An arginine forms the very tip of the target chain, a long, positively charged side chain at the end of an anti-sigma factor antagonist from Rhodospirillales. The binder facing it is an antibody Fv with a heavy and a light chain. Every structure here is a computer model, and every verdict on binding is calculated from such models, never measured.

Target sequence: MEKRGIQYRLADDGDHLTVALEGRLDFAAERQFQELLADLVVSRKRRVTFDLSGLSHIDSVGLGLLYIAREDLGKVNIALALLRPRETVLRMLELTETTKIFAITR

Starting binder: VH: QVQLQQWGAGLLKPSETLSLTCAVYGGSISGYYWSWIRQPPGKGLEWIGEIAYYGSPLYNPSLKSRVTISVDTSKNQFSLKLSSVTAADTAVYYCARDNIIFPTAPFDNWGQGTLVTVSS VL: DVVMTQSPLSLPVTPGEPASISCRSSQSLVFIDGIYLLDWYLQKPGQSPQLLIYLASKRFSGVPDRFSGSGSGTDFTLKISRVEAEDVGVYYCMQTYGLLLTFGQGTKVEIK

Modelled complex:
Amino acid sequence: MEKRGIQYRLADDGDHLTVALEGRLDFAAERQFQELLADLVVSRKRRVTFDLSGLSHIDSVGLGLLYIAREDLGKVNIALALLRPRETVLRMLELTETTKIFAITR
Amino acid sequence: QVQLQQWGAGLLKPSETLSLTCAVYGGSISGYYWSWIRQPPGKGLEWIGEIAYYGSPLYNPSLKSRVTISVDTSKNQFSLKLSSVTAADTAVYYCARDNIIFPTAPFDNWGQGTLVTVSS
Amino acid sequence: DVVMTQSPLSLPVTPGEPASISCRSSQSLVFIDGIYLLDWYLQKPGQSPQLLIYLASKRFSGVPDRFSGSGSGTDFTLKISRVEAEDVGVYYCMQTYGLLLTFGQGTKVEIK
Repeated sequence: MEKRGIQYRLADDGDHLTVALEGRLDFAAERQFQELLADLVVSRKRRVTFDLSGLSHIDSVGLGLLYIAREDLGKVNIALALLRPRETVLRMLELTETTKIFAITR
Repeated sequence: QVQLQQWGAGLLKPSETLSLTCAVYGGSISGYYWSWIRQPPGKGLEWIGEIAYYGSPLYNPSLKSRVTISVDTSKNQFSLKLSSVTAADTAVYYCARDNIIFPTAPFDNWGQGTLVTVSS
Repeated sequence: DVVMTQSPLSLPVTPGEPASISCRSSQSLVFIDGIYLLDWYLQKPGQSPQLLIYLASKRFSGVPDRFSGSGSGTDFTLKISRVEAEDVGVYYCMQTYGLLLTFGQGTKVEIK
């Protein structure tokens, strides 16, 4: 396993930054996600979206990371939304009622 | 300039499987999201579903049990299959491109449409 | 499902006059930071739909400035300041809020 945790790509559109997440958002992703989040907090963006369409898996640790991101970005007035959850990731977000907490679109 | 070209069988019998292909010219299928939208004759538009260029679909719940959308990056194409068709599935079917960057313009490019008729 | 309701469904116009099309959603289309997930398309006779306005008010590239969009919450409007003959066709609003996107019924604009 050459790279542990998540992979991501950034799409910068001035005021808005899209983060396309790939792989698994679980404990193995925690360190890399926290480093990403630290960069997002100082990005001076108005909006950040996490595109979840490339995620194959999310667990309770991964959900916790999303809630931490919402809190930390909120403290610096960066709006956070989730895009394109699919299959088992979508089911997890629905079952935990996370879809009622985050702005989510396709 | 990106162009979307569609093809597939235009006449089906009830219970058959609708199968359409959309090819992307002048650009790459990678880096975008791809949708199918349909329009019954003389009526409005209905979104069927979408697929990320790396293969993760999302379907309209009303059609989810019958729909499969697939992508073939090596051919620069994506496809629609709709099983167990009835006369209610008679429509012009469109493929369309969606941008990866959000918030931005959805469906900024459309195929020319394919009329699929299901005999009654 | 978010239901999109357009009015009028038929709009005969005289070239050079203004036109206005209403779109109402069954729920708010506010997303984040004042973004409204409401778009407008024109389908000219015999053609595929084409994007006019996205995010309620932003004109797509190449769209003439006689087209403008406005609105918030559940009520949205597309305006054509001076209708031209090439503007005939069916106009659709579309919402992308949540995981299912839906279109309005369409407004047919035609020359009197």

Numbering runs sequentially along each chain. Each mutant is made from, and compared with, the working design, meaning the best so far. Binder residues are marked heavy or light.

## Mutant 1

Heavy Glu50 forms salt bridges with target Arg84, Arg86 and Arg106, while heavy Ile101 touches target Ala11 and Asp13. Say we engineer heavy Glu50Lys/Ile101Met into the binder. Is the forecast gain, loss, or no real change in binding?

Prediction: A large loss. No reliable complex emerges. Lysine puts a positive charge among arginines, which makes repulsion the likely cause, though the methionine may contribute.

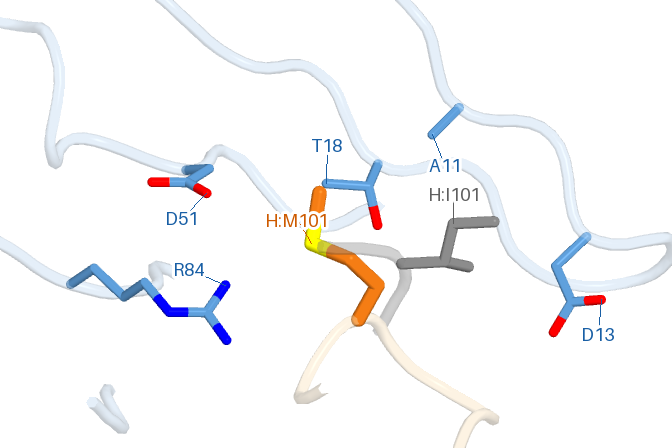
Heavy Ile101Met overlaid on the earlier pose near target Ala11, Asp13 and Arg84, with the old side chain gray, the new one orange and the target blue. Dashes in these pictures mark polar contacts in a single prediction; the text counts only contacts that most of the models share.

## Mutant 2

Light Asp33 pairs with target Arg46 and Arg47, and the backbone of light Gly98 hydrogen-bonds to target Thr105 and Arg106. Is light Asp33Asn/Gly98Ile bad news for predicted binding?

Prediction: Yes, very bad news. The model cannot place the binder with confidence. A branched side chain may crowd the close backbone approach that glycine allows, but this pair cannot separate that effect from the lost charge.

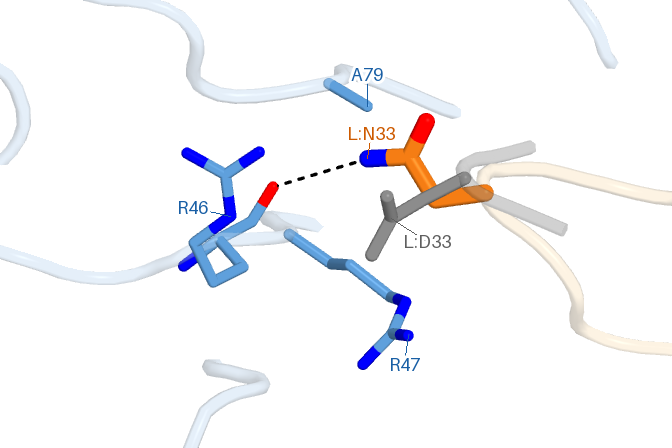
Light Asp33Asn with target Arg46, Arg47 and Ala79.

## Mutant 3

Light Ile32 rests against target Arg47, Ala79 and Ala81. Is light Ile32Val predicted to bind more strongly than the working design?

Prediction: No, about equally. Valine reaches the same residues, with small shifts elsewhere, so isoleucine's extra carbon seems dispensable. The working design keeps isoleucine.

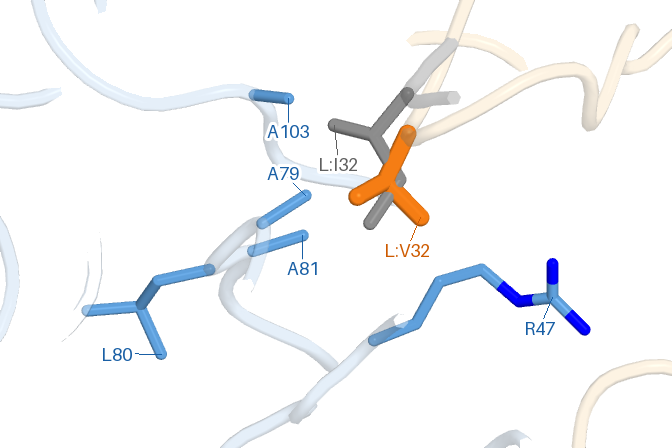
Light Ile32Val with target Arg47, Ala79 and Ala81.

## Mutant 4

Heavy Tyr54 lies against target Ser53 and Gly54, and heavy Leu58 against target Arg86. Assume heavy Tyr54Phe/Leu58Glu is introduced. Is binding predicted to drop?

Prediction: Yes, sharply, and the binding mode becomes uncertain. An acid beside an arginine looks attractive, but it replaces a nonpolar contact, while the ring loses its hydroxyl. Either mutation could be responsible.

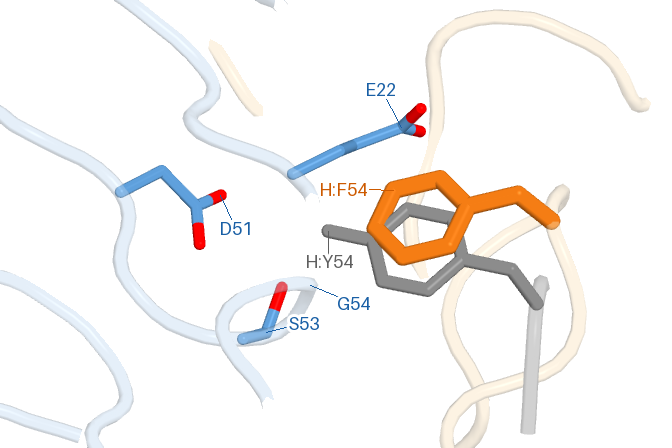
Heavy Tyr54Phe with target Asp51, Ser53 and Gly54.

## Mutant 5

Heavy Pro103, in the third heavy-chain loop, touches target His16. Say we build in heavy Pro103Ala. Should we expect gain, loss, or no real change?

Prediction: A large loss, with no dependable placement on the target. Alanine may simply offer too little nonpolar surface to hold this part of the loop against the target.

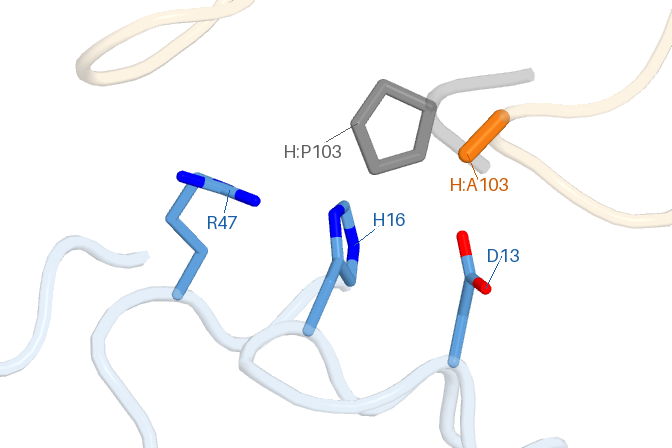
Heavy Pro103Ala with target Asp13, His16 and Arg47.

## Mutant 6

Light Phe31 covers target Ala81, Leu83, Ala103, Ile104 and Thr105. Would light Phe31Val be bad news for modelled binding?

Prediction: Yes, very bad news. The model finds no convincing arrangement. Valine is hydrophobic too, but it is short and branches near the backbone, so it probably cannot reach across this largely nonpolar patch.

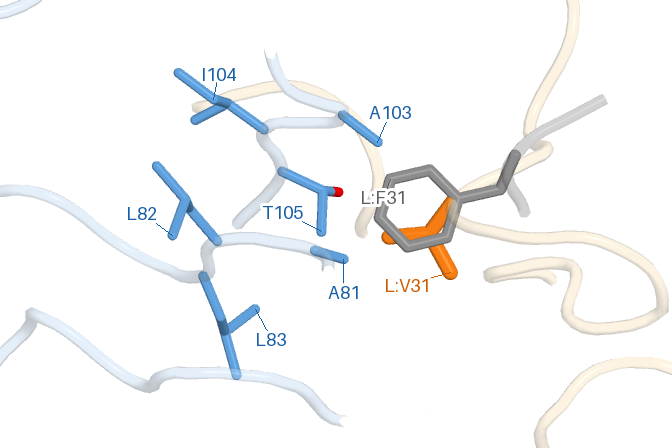
Light Phe31Val with target Ala81, Leu83, Ala103, Ile104 and Thr105.

## Mutant 7

Heavy Leu58 leans on target Arg86. Is heavy Leu58Asn expected to be a stronger binder than the working design?

Prediction: No, much weaker, and its position on the target is unresolved. Arginine has a hydrocarbon stem that leucine can cover. Asparagine, like the glutamate in mutant 4, is polar and presumably does this poorly.

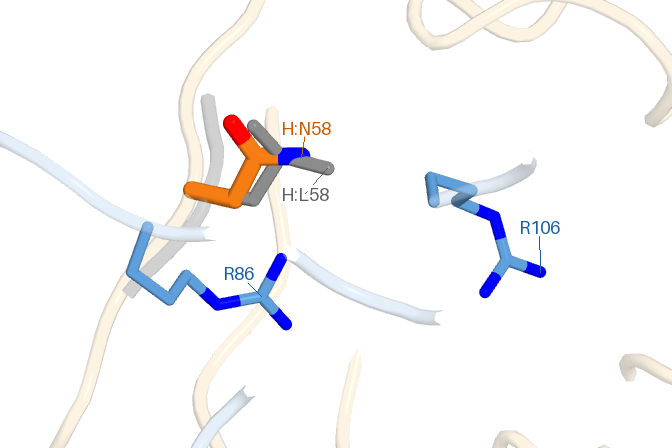
Heavy Leu58Asn with target Arg86 and Arg106.

## Mutant 8

Heavy Ala105, in the third heavy-chain loop, makes no lasting contact with the target. Assume heavy Ala105Leu is introduced. Is binding predicted to drop?

Prediction: No, it is predicted to rise. Leucine lies against target Arg84 and Arg106 and makes a backbone hydrogen bond with the latter. A backbone bond with target Arg84 also passes from heavy Asn99 to heavy Pro103. The larger side chain probably fills unused space beside the arginine stems. This becomes the working design.

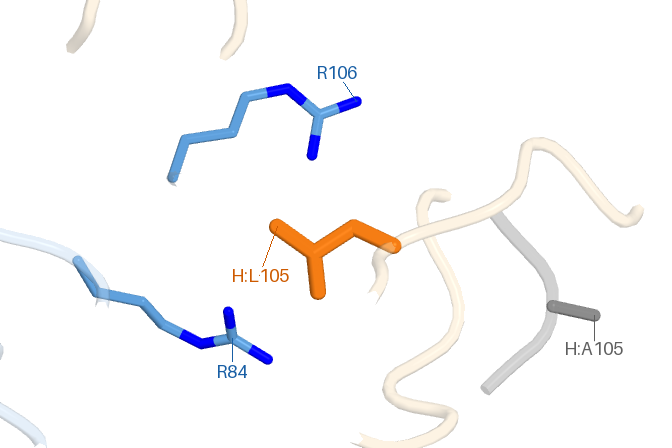
Heavy Ala105Leu with target Arg84 and Arg106, the old binder overlaid on the new pose.

## Mutant 9

Light Leu99 nestles against target Pro85, Leu90 and Arg106. Say we engineer light Leu99Arg. Is the forecast gain, loss, or no real change?

Prediction: A large loss. The modelled complex is no longer trustworthy. The mutation probably gives up a good hydrophobic fit while bringing a like charge close to target Arg106.

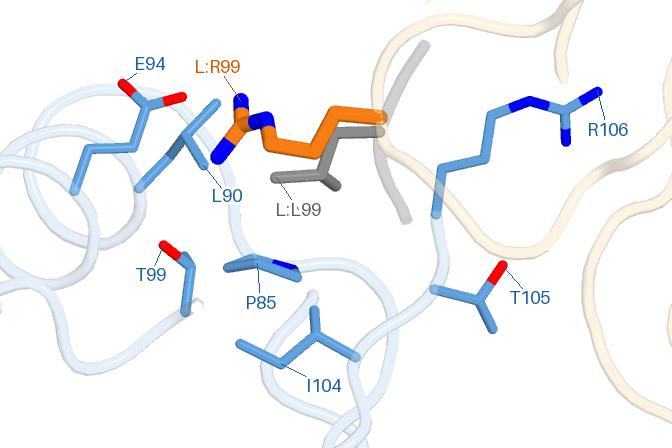
Light Leu99Arg overlaid on the earlier pose near target Pro85, Leu90 and Arg106.

## Mutant 10

Light Phe31 now touches target Thr49, Ala81, Ala103, Ile104 and Thr105. Is light Phe31Leu bad news for predicted binding?

Prediction: No, neither good nor bad. Leucine keeps these contacts except target Thr49. Set beside the valine result, this suggests that hydrophobic reach matters more than an aromatic ring. Phenylalanine stays.

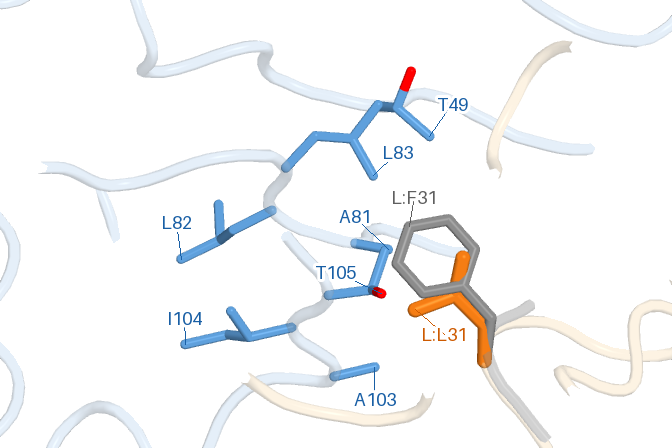
Light Phe31Leu with target Thr49, Ala81, Ala103, Ile104 and Thr105.

## Mutant 11

Heavy Phe102 sits against target His16, Thr18, Thr49 and Leu83, and light Leu99 against target Pro85, Leu90 and Arg106. Is heavy Phe102Gln with light Leu99Ala predicted to bind more strongly than the working design?

Prediction: No, far more weakly, with no well-defined docking. One side chain turns polar and the other shrinks. Lost hydrophobic contact is a plausible cause, but the blame cannot be divided.

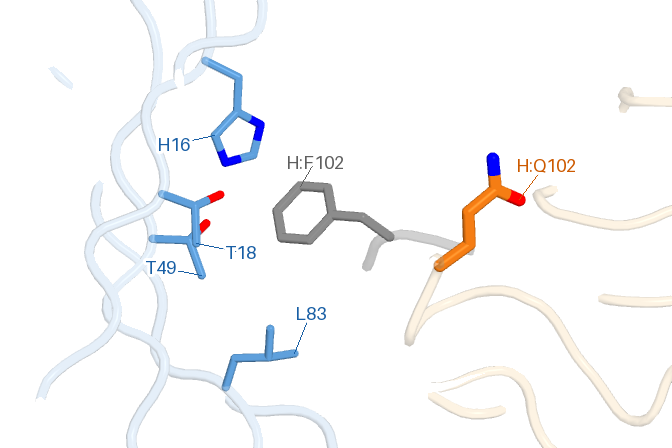
Heavy Phe102Gln overlaid on the earlier pose near target His16, Thr18, Thr49 and Leu83.

## Mutant 12

Heavy Glu50 now bridges target Arg86 and Arg106. Assume heavy Glu50Trp is introduced. Is binding predicted to drop?

Prediction: Yes, steeply, and the model settles on no credible complex. Tryptophan can stack with arginine, but here it removes the countercharge and may be too bulky. Together with mutant 1, this points to a need for an acid.

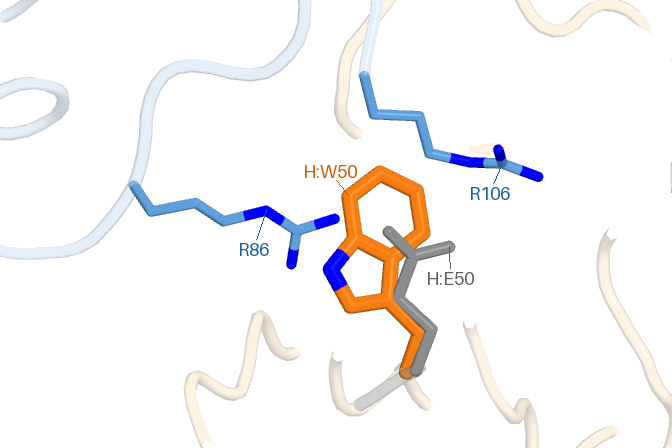
Heavy Glu50Trp overlaid on the earlier pose near target Arg86 and Arg106.

## Mutant 13

Heavy Leu105 lies against target Arg84 and Arg106. Say we put in heavy Leu105Arg. Should we expect gain, loss, or no real change?

Prediction: A large loss. The new arginine finds no consistent partner on the target. Heavy Leu58 and Phe102 also lose contacts, although heavy Ile100 picks up target Arg84. Charge repulsion probably keeps arginine out of the space leucine fills.

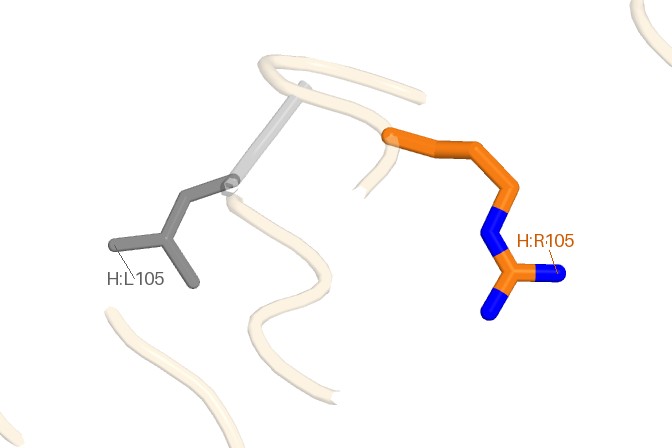
Heavy Leu105Arg, the old binder overlaid on the new pose, with no target residue near enough to draw.

## Mutant 14

Heavy Pro103 has a backbone hydrogen bond with target Arg84, and light Thr96 has one with target Thr105. Is heavy Pro103Tyr with light Thr96Ser bad news for computed binding?

Prediction: No, neither good nor bad. Serine keeps its bond. Tyrosine gives up the bond to target Arg84 and meets target His16 and Leu83, which neighboring heavy Phe102 releases. The exchange may roughly cancel out. Neither mutation is kept.

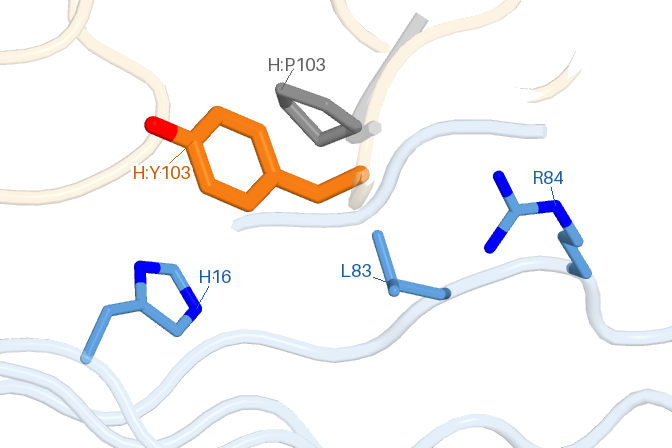
Heavy Pro103Tyr with target His16, Leu83 and Arg84.

## Mutant 15

Light Ile32 touches target Arg47 and Ala81, and light Asp33 has a backbone hydrogen bond with target Arg47. Is light Ile32Thr/Asp33Pro predicted to be a stronger binder than the working design?

Prediction: Yes, stronger. Threonine contacts target Arg47 and Ala79, while proline preserves the hydrogen bond and also rests on target Ala79. Proline may steady the loop, though this pair alone cannot assign credit. Both mutations enter the working design.

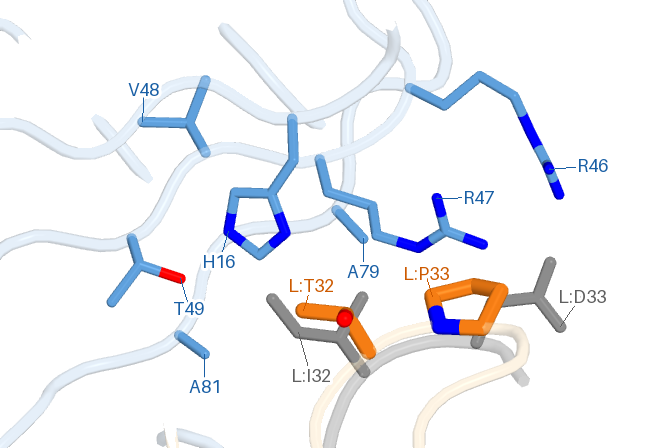
Light Ile32Thr/Asp33Pro with target Arg46, Arg47, Ala79 and Ala81.

## Mutant 16

Light Pro33 hydrogen-bonds through the backbone to target Arg47 and touches target Ala79. Assume light Pro33Asp is introduced, leaving light Thr32 in place. Is binding predicted to drop?

Prediction: Yes, it drops. Aspartate keeps the hydrogen bond and forms a salt bridge with target Arg46, but loses target Ala79. This isolates a benefit from proline, whose nonpolar contact or rigidity apparently outweighs the charge pair. Proline stays.

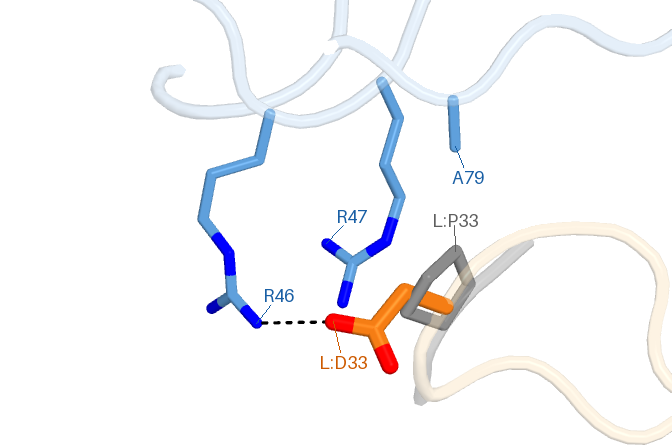
Light Pro33Asp with target Arg46, Arg47 and Ala79.

## Mutant 17

Heavy Pro103 still engages target Arg84 through a backbone hydrogen bond. Say we engineer heavy Pro103Ile. Is the forecast gain, loss, or no real change?

Prediction: A gain. Isoleucine keeps that bond and settles against target Leu83, as heavy Phe102 shifts from target Thr49 and Leu83 toward Asp13. It seems to supply the bulk alanine lacks without sacrificing the bond that the tyrosine mutant loses. This becomes the working design.

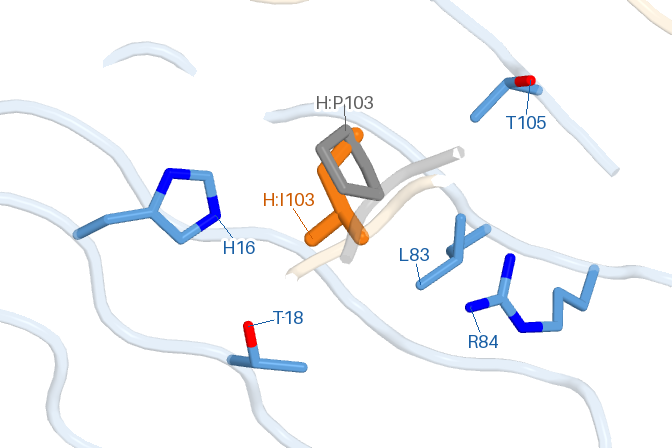
Heavy Pro103Ile with target His16, Leu83 and Arg84.

## Mutant 18

Heavy Glu50 makes salt bridges with target Arg86 and Arg106 and also lies against the latter. Would heavy Glu50Asp be bad news for predicted binding?

Prediction: No, neither good nor bad. The shorter acid retains the salt bridges, though not the extra contact with target Arg106. Charge appears to matter more than exact length. Glutamate stays.

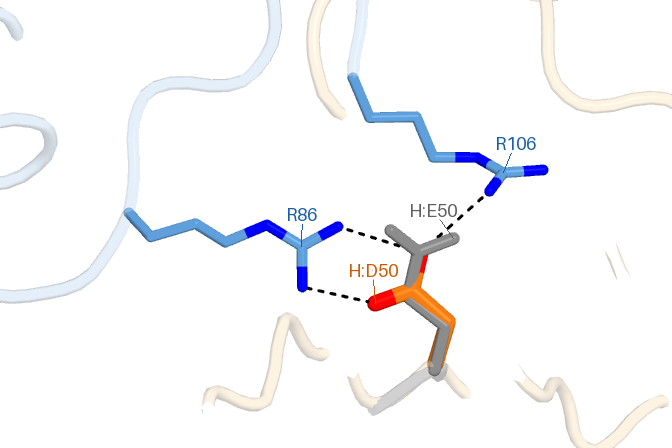
Heavy Glu50Asp with target Arg86 and Arg106.

## The resulting design

The best design overall is mutant 17, which carries heavy Pro103Ile/Ala105Leu and light Ile32Thr/Asp33Pro. Its interface is modelled with confidence, and it is predicted to bind far better than the starting binder.

Final binder: VH: QVQLQQWGAGLLKPSETLSLTCAVYGGSISGYYWSWIRQPPGKGLEWIGEIAYYGSPLYNPSLKSRVTISVDTSKNQFSLKLSSVTAADTAVYYCARDNIIFITLPFDNWGQGTLVTVSS VL: DVVMTQSPLSLPVTPGEPASISCRSSQSLVFTPGIYLLDWYLQKPGQSPQLLIYLASKRFSGVPDRFSGSGSGTDFTLKISRVEAEDVGVYYCMQTYGLLLTFGQGTKVEIK

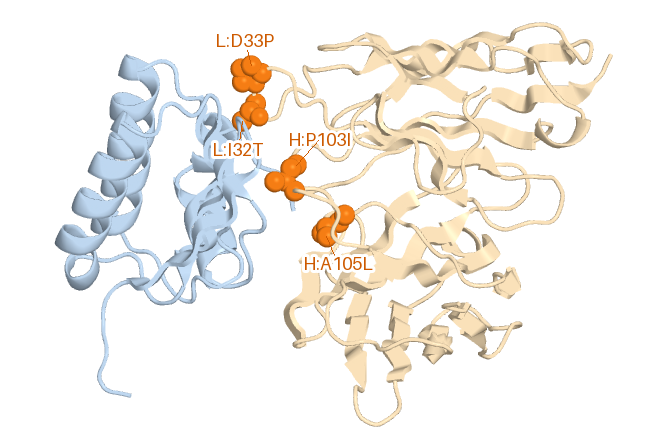
The whole final complex, with the target pale blue, the binder pale orange and the side chains that differ from the start as orange spheres.

## What the target wants

Around target Arg84, Arg86 and Arg106, the predictions favor both countercharge and nonpolar cover. That means glutamate or aspartate at heavy position 50, with heavy Asp98 also pairing with target Arg106, and leucines at heavy 58, heavy 105 and light 99.

Along the target's strands, they favor substantial hydrophobic side chains: phenylalanine or leucine at light 31, and isoleucine at heavy 103 against target Leu83. Near target Arg47 and Ala79, proline is preferred to aspartate at light 33, while light 32 accepts some variation. Heavy Phe102 and light Gly98 look worth preserving, although each is changed only alongside another mutation.

The predictions argue against positive charges near the arginine cluster, tryptophan in place of the acid, a polar residue at heavy 58, and shrinking light 31 to valine or heavy 103 to alanine.